A lysine, the second of an adjacent pair in a helix near the end of the chain, marked one side of the site on the target, an SIS domain-containing protein. The rest of the site took in short loops, a strand and the end of another helix.

Target sequence: MKARDKFYSAIKGILDGISKDEGANLDKAARIMADAIEAGHLIYVFGTGGHSYICAEEMFYRTGGLVPVNSMLDAGVSLAFGAGRSTWIERLPGYSQRVIKSYGLGEGDVLIVGNAYGINSATIDAAVEGKRLGAKVIAITSPAFSRQIPKDHPARHPSGKNLFELEEVDVVLDNHMPLGDAVVEVEGLEGVKVGPSSTMANAFTINSLVVTVVEMLVERGVEPPVWVSSNMPGGDERNAKYLKKYGPVIKHLL

Starting nanobody: QVQLQESGGGLVQAGGSLRLSCAASGHTFSLRAMGWFRQAPGKEREFVGAIILSVGYTSYADSVKDRFTISRDNAKNTVYLEMNNLKPEDTAVYYCAASNSFLIDDDYLKYFEYWGQGTQVTVSS

Numbering runs sequentially along each chain, not by an antibody scheme. Every structure and binding outcome here was computed, and none was measured. Each round's swaps were made on the incumbent, the best design so far, and kept only if the variant outranked it.

## Round 1: position 111

Changing the nanobody's tyrosine 111 to leucine, in CDR3, was predicted to strengthen binding. The starting design had no reliable placement on the target, whereas Leu111 now rested against target Ala39. A compact aliphatic side chain plausibly suited that small methyl group better than a bulky phenol. This variant became the incumbent.

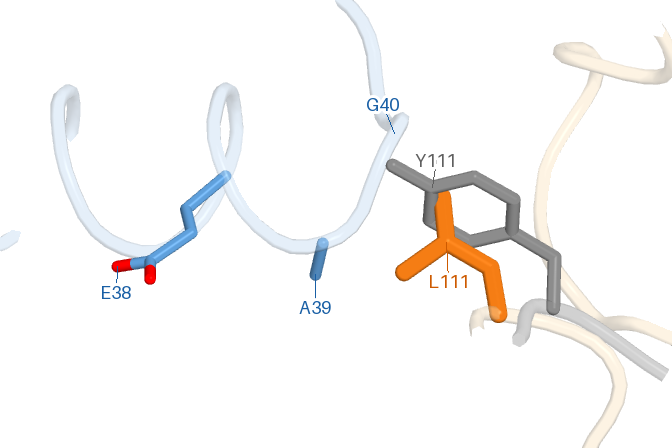
Tyrosine 111 to leucine near target Glu38, Ala39 and Gly40, with the old side chain gray, the new one orange and target residues blue. The close-ups each come from a single predicted structure, whose polar contacts are dashed; the text goes by what most predictions agree on, which may be fewer bonds.

## Round 2: positions 107 and 111

With aspartate 107 to tyrosine and leucine 111 to arginine, both in CDR3, the modelled interaction got weaker. Asp107 had formed a salt bridge with target Lys245, while Tyr107 found no lasting partner, and nanobody Tyr108 also left that lysine. Arg111 traded nonpolar contact for hydrogen bonds to the backbone of target Glu38 and Ala39, and nanobody Val55 reached target Pro248. Either swap could have been responsible.

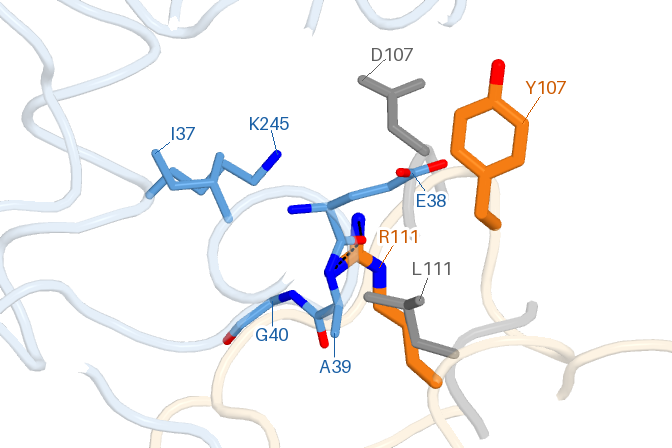
Leucine 111 to arginine and aspartate 107 to tyrosine, with target Glu38, Ala39 and Lys245.

## Round 3: positions 32 and 103

Arginine 32 to lysine in CDR1, together with leucine 103 to tryptophan in CDR3, was expected to reduce affinity sharply. No dependable pose remained. Arg32 had paired with target Asp109, and Leu103 had nestled against target Gly40, Lys245 and Tyr246. Lysine may have lacked the reach, or tryptophan may have been too large.

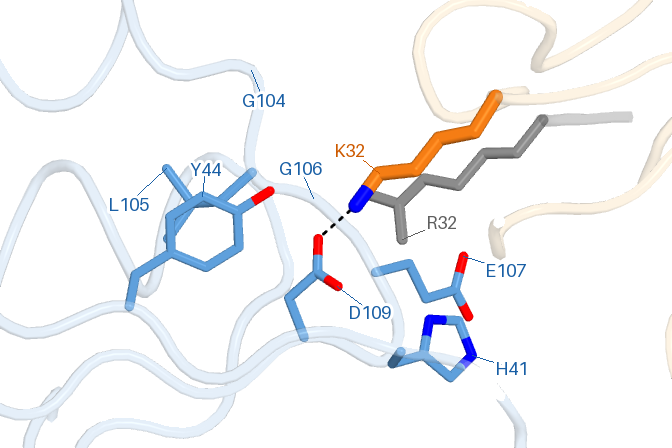
Arginine 32 to lysine near target His41, Glu107 and Asp109.

## Round 4: positions 102 and 108

The CDR3 swaps phenylalanine 102 to arginine and tyrosine 108 to histidine were predicted to strengthen binding greatly. Phe102 had lain against target Leu42 and Val249. Arg102 kept those contacts and added a salt bridge to target Asp109, hydrogen bonds to Tyr44 and the Gly104 backbone, and a main-chain bond with Gly40. Its aliphatic stem and charged tip appeared to suit a patch that is both nonpolar and acidic.

His108 only grazed target Lys245, where Tyr108 had sat firmly. Nanobody Arg32 gained a hydrogen bond to the target Glu107 backbone, while Asn100 and Ser101 lost theirs to target His41 and Gly40. The new contacts pointed to Arg102, although it was not tested alone. Both swaps entered the incumbent.

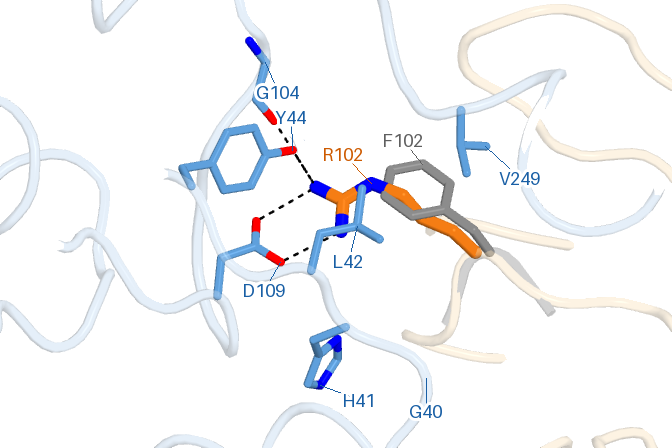
Phenylalanine 102 to arginine among target Leu42, Tyr44, Gly104, Asp109 and Val249.

## Round 5: position 107

Aspartate 107 to glutamate left predicted binding about the same. In this incumbent Asp107 merely brushed target Lys245. The longer glutamate formed a salt bridge with it but also approached target Glu223, so repulsion may have cancelled the gain. The swap was not kept.

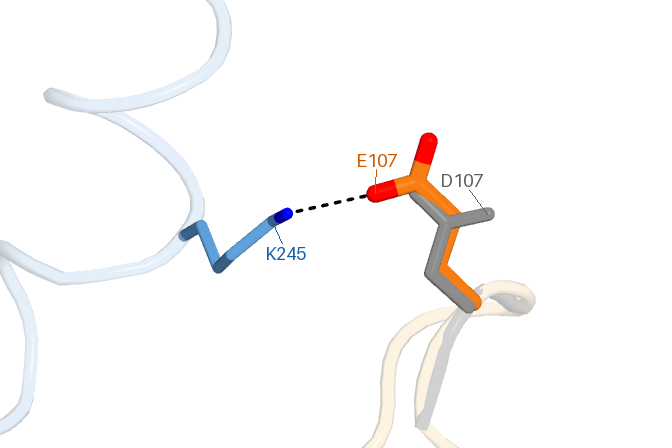
Aspartate 107 to glutamate beside target Lys245.

## Round 6: positions 101 and 105

After serine 101 to glycine and aspartate 105 to glutamine, both in CDR3, the modelled interface deteriorated badly. The variant had no trustworthy pose. Ser101 had lightly touched target Ala39 and Gly40, and Asp105 had lain against Lys245 in a salt bridge. A floppier loop and a lost charge were both possible causes.

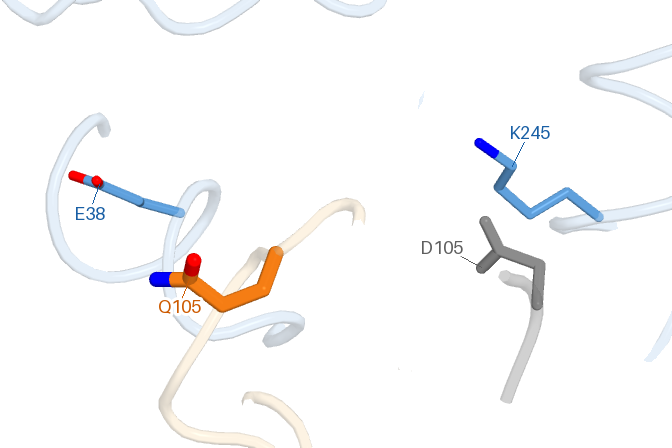
Aspartate 105 to glutamine, overlaid on the earlier pose, with target Glu38 and Lys245.

## Round 7: positions 54 and 101

Serine 54 to lysine in CDR2, combined with serine 101 to glycine, was predicted to weaken binding severely. Again the nanobody could not be placed reliably. Ser54 had made no persistent target contact and Ser101 only faint ones, so contacts explained little. The recurring glycine hinted at a problem with loop shape.

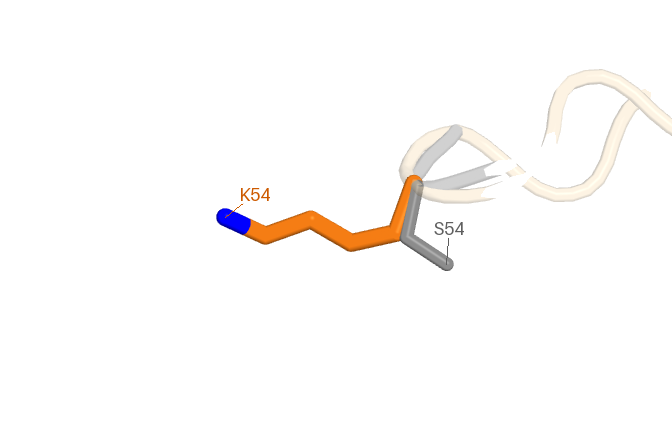
Serine 54 to lysine, overlaid on the earlier pose, with no target residue close enough to draw.

## Round 8: positions 57, 102 and 111

With tyrosine 57 to arginine in CDR2, arginine 102 to glycine and leucine 111 to alanine, the modelled interaction got far weaker. No credible pose emerged. Tyr57 had rested on target Pro248 and Leu111 on Ala39, and glycine could supply none of Arg102's side-chain contacts. The cost could not be divided among these changes.

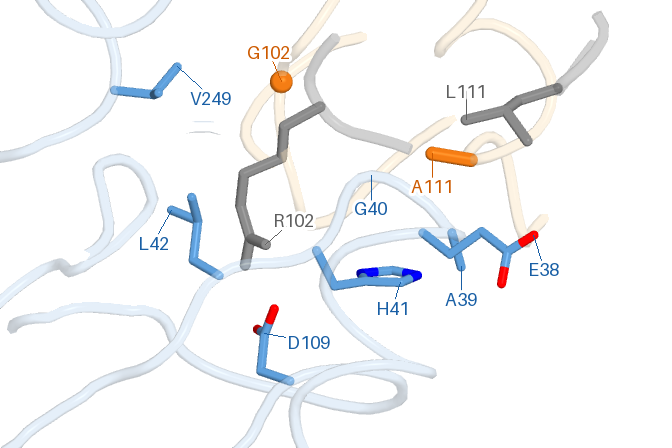
Arginine 102 to glycine and leucine 111 to alanine, with target Ala39, Leu42, Asp109 and Val249.

## Round 9: positions 57, 101 and 102

Tyrosine 57 to lysine, serine 101 to phenylalanine and arginine 102 to lysine were together expected to reduce affinity steeply. The placement became uncertain. Lys102 retained the charge but lacked arginine's broad hydrogen-bonding tip. Phe101 may have crowded target Ala39 and Gly40, and Lys57 offered no ring to Pro248.

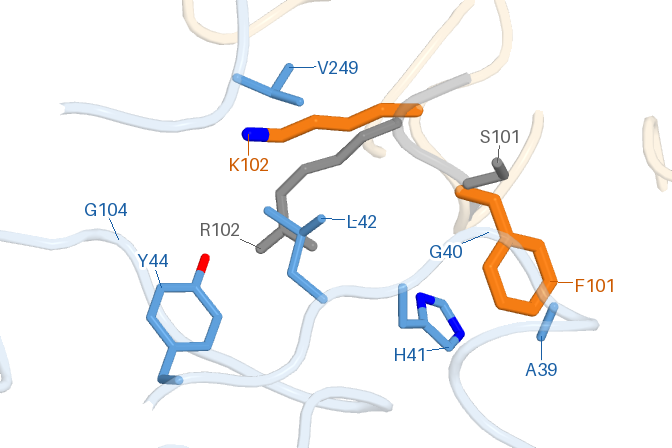
Arginine 102 to lysine and serine 101 to phenylalanine, overlaid on the earlier pose, near target Gly40, Leu42 and Tyr44.

## Round 10: positions 52, 101 and 105

Isoleucine 52 to leucine in CDR2 joined serine 101 to glycine and aspartate 105 to glutamine, and the modelled interface deteriorated greatly. Ile52 had sat against target Val249. The other swaps had already left the pose unresolved in round 6, as happened here, so little was learned about leucine.

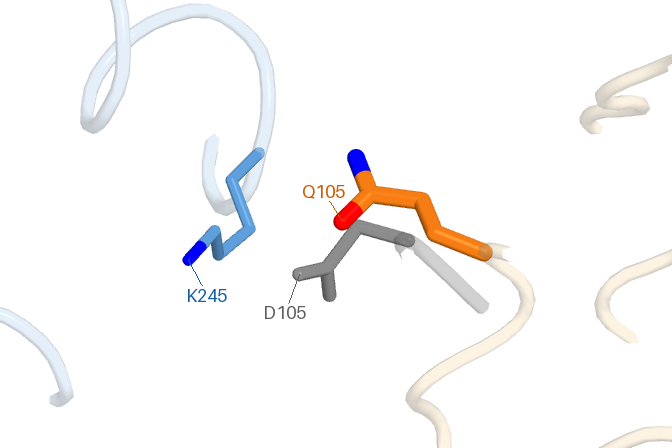
Aspartate 105 to glutamine, overlaid on the earlier pose, beside target Lys245.

## Round 11: positions 57, 102 and 111

Tyrosine 57 to phenylalanine, arginine 102 to phenylalanine and leucine 111 to serine were predicted to weaken binding by a wide margin. No settled pose was found. Phe102 could not pair with target Asp109, but it had been compatible with a pose in round 1. That suggested a contribution from other changes, such as losing Leu111's contact with target Ala39.

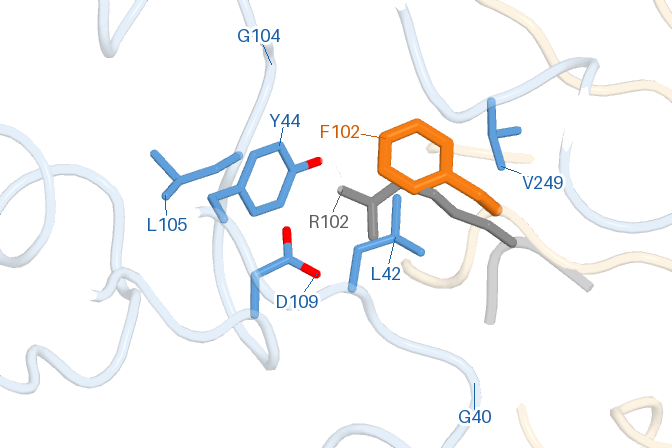
Arginine 102 to phenylalanine near target Leu42, Tyr44, Asp109 and Val249.

## Round 12: position 111

Leucine 111 to glutamate, on its own, was expected to reduce affinity greatly. Glu111 held no stable contact where leucine had covered target Ala39, and nanobody Arg32 lost its hydrogen bond to target His41. A carboxylate probably fitted poorly beside a methyl group and the acidic target Glu38.

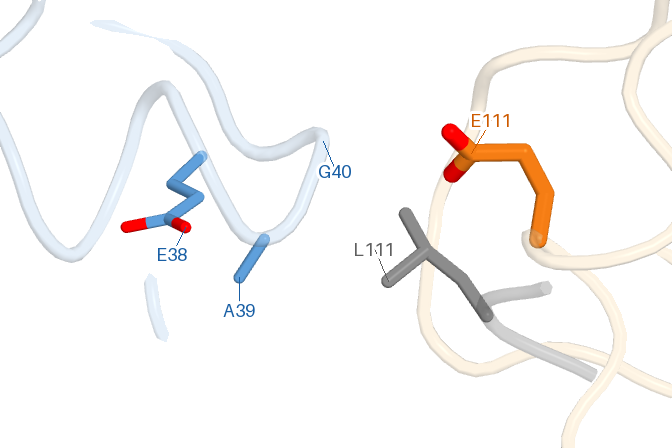
Leucine 111 to glutamate near target Glu38, Ala39 and Gly40.

## Round 13: positions 29 and 102

When phenylalanine 29 to serine in CDR1 accompanied arginine 102 to tyrosine, the modelled interaction got weaker. Tyr102 reproduced arginine's contacts, except that a hydrogen bond replaced the salt bridge to target Asp109. Ser29 gave up a faint contact with target Glu107.

Nanobody Arg32 lost its hydrogen bonds to target His41 and Glu107, while His27 and Ser101 gained bonds to target Glu107 and the Gly40 backbone, respectively. The missing charge or the altered CDR1 contacts could have explained the decline.

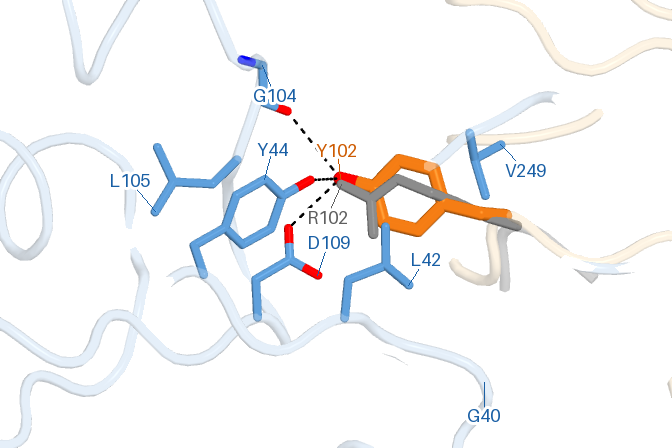
Arginine 102 to tyrosine among target Leu42, Tyr44, Asp109 and Val249.

## Round 14: position 105

Aspartate 105 to glutamine alone made little difference to expected affinity. The salt bridge to target Lys245 gave way to glancing contact with Lys244 and Lys245, and hydrogen bonding to the target Gly40 backbone passed from Arg102 to Ser101. That salt bridge therefore seemed dispensable, which cast suspicion on Gly101 in rounds 6 and 10. The incumbent stood.

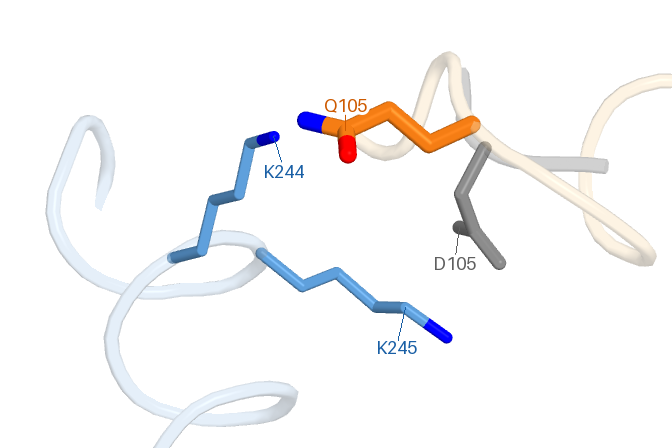
Aspartate 105 to glutamine beside target Lys244 and Lys245.

## Round 15: positions 32, 100 and 102

With arginine 32 to phenylalanine, asparagine 100 to leucine in CDR3 and arginine 102 to glutamine, the modelled interface deteriorated drastically. The pose was no longer reliable. Both arginines had paired with target Asp109, and Asn100 had leaned on His41. Leaving the aspartate without a positive partner was a likely factor.

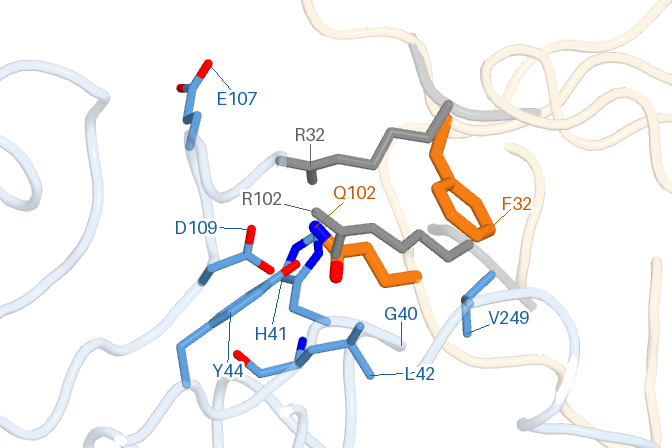
Arginine 102 to glutamine and arginine 32 to phenylalanine, overlaid on the earlier pose, near target His41, Glu107 and Asp109.

## Round 16: positions 100, 105 and 107

Asparagine 100 to lysine, aspartate 105 to glutamine and aspartate 107 to glutamate were together predicted to strengthen binding. Lys100 touched target His41 more lightly than asparagine had. Gln105 gave up its salt bridge to target Lys245 as Glu107 formed one, and the bond to target Gly40 again shifted from Arg102 to Ser101.

The swaps at 105 and 107 had each been neutral alone, so the gain may have come from Lys100 or from the combination; the contacts did not settle it. All three were kept.

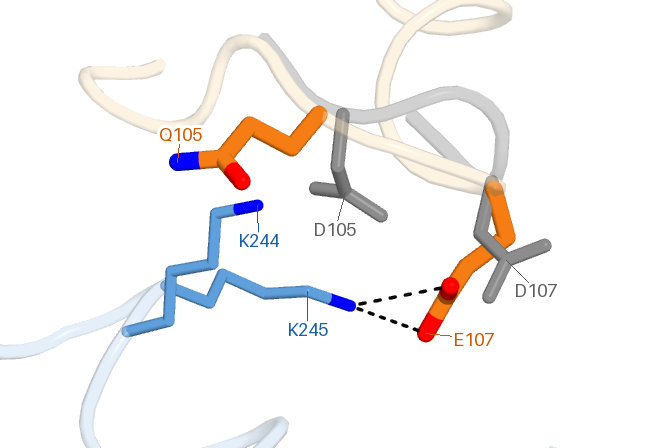
Aspartate 105 to glutamine and aspartate 107 to glutamate, with target Lys244 and Lys245.

## What the predictions favored

The round 16 design was the best overall, with a confidently modelled interface and far stronger predicted binding than the start.

Final nanobody: QVQLQESGGGLVQAGGSLRLSCAASGHTFSLRAMGWFRQAPGKEREFVGAIILSVGYTSYADSVKDRFTISRDNAKNTVYLEMNNLKPEDTAVYYCAASKSRLIQDEHLKLFEYWGQGTQVTVSS

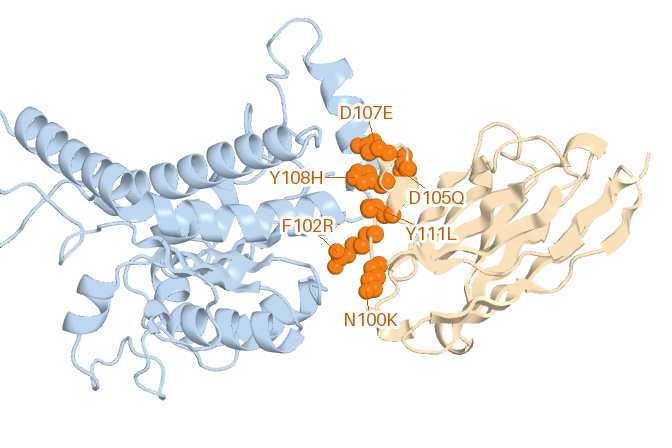
The final complex, with the target pale blue, the nanobody pale orange and side chains that differ from the start as orange spheres.

The predictions favored arginine at nanobody positions 32 and 102, both pairing with target Asp109, with Arg102 also lying across Leu42 and Val249 and bonding to Tyr44. Target Lys245 was met by acidic side chains, nanobody Asp106 and Glu107, alongside His108, while position 105 could be uncharged.

Nonpolar contact came from Leu111 on target Ala39, Leu103 on Gly40 and Tyr246, Ile52 on Val249 and Tyr57 on Pro248. A small polar Ser101 bonded to the target Gly40 backbone.

The clearest thing to avoid was an acid at position 111. Glycine at 101 and replacement of either arginine were also disfavored, though only ever in combination with other swaps.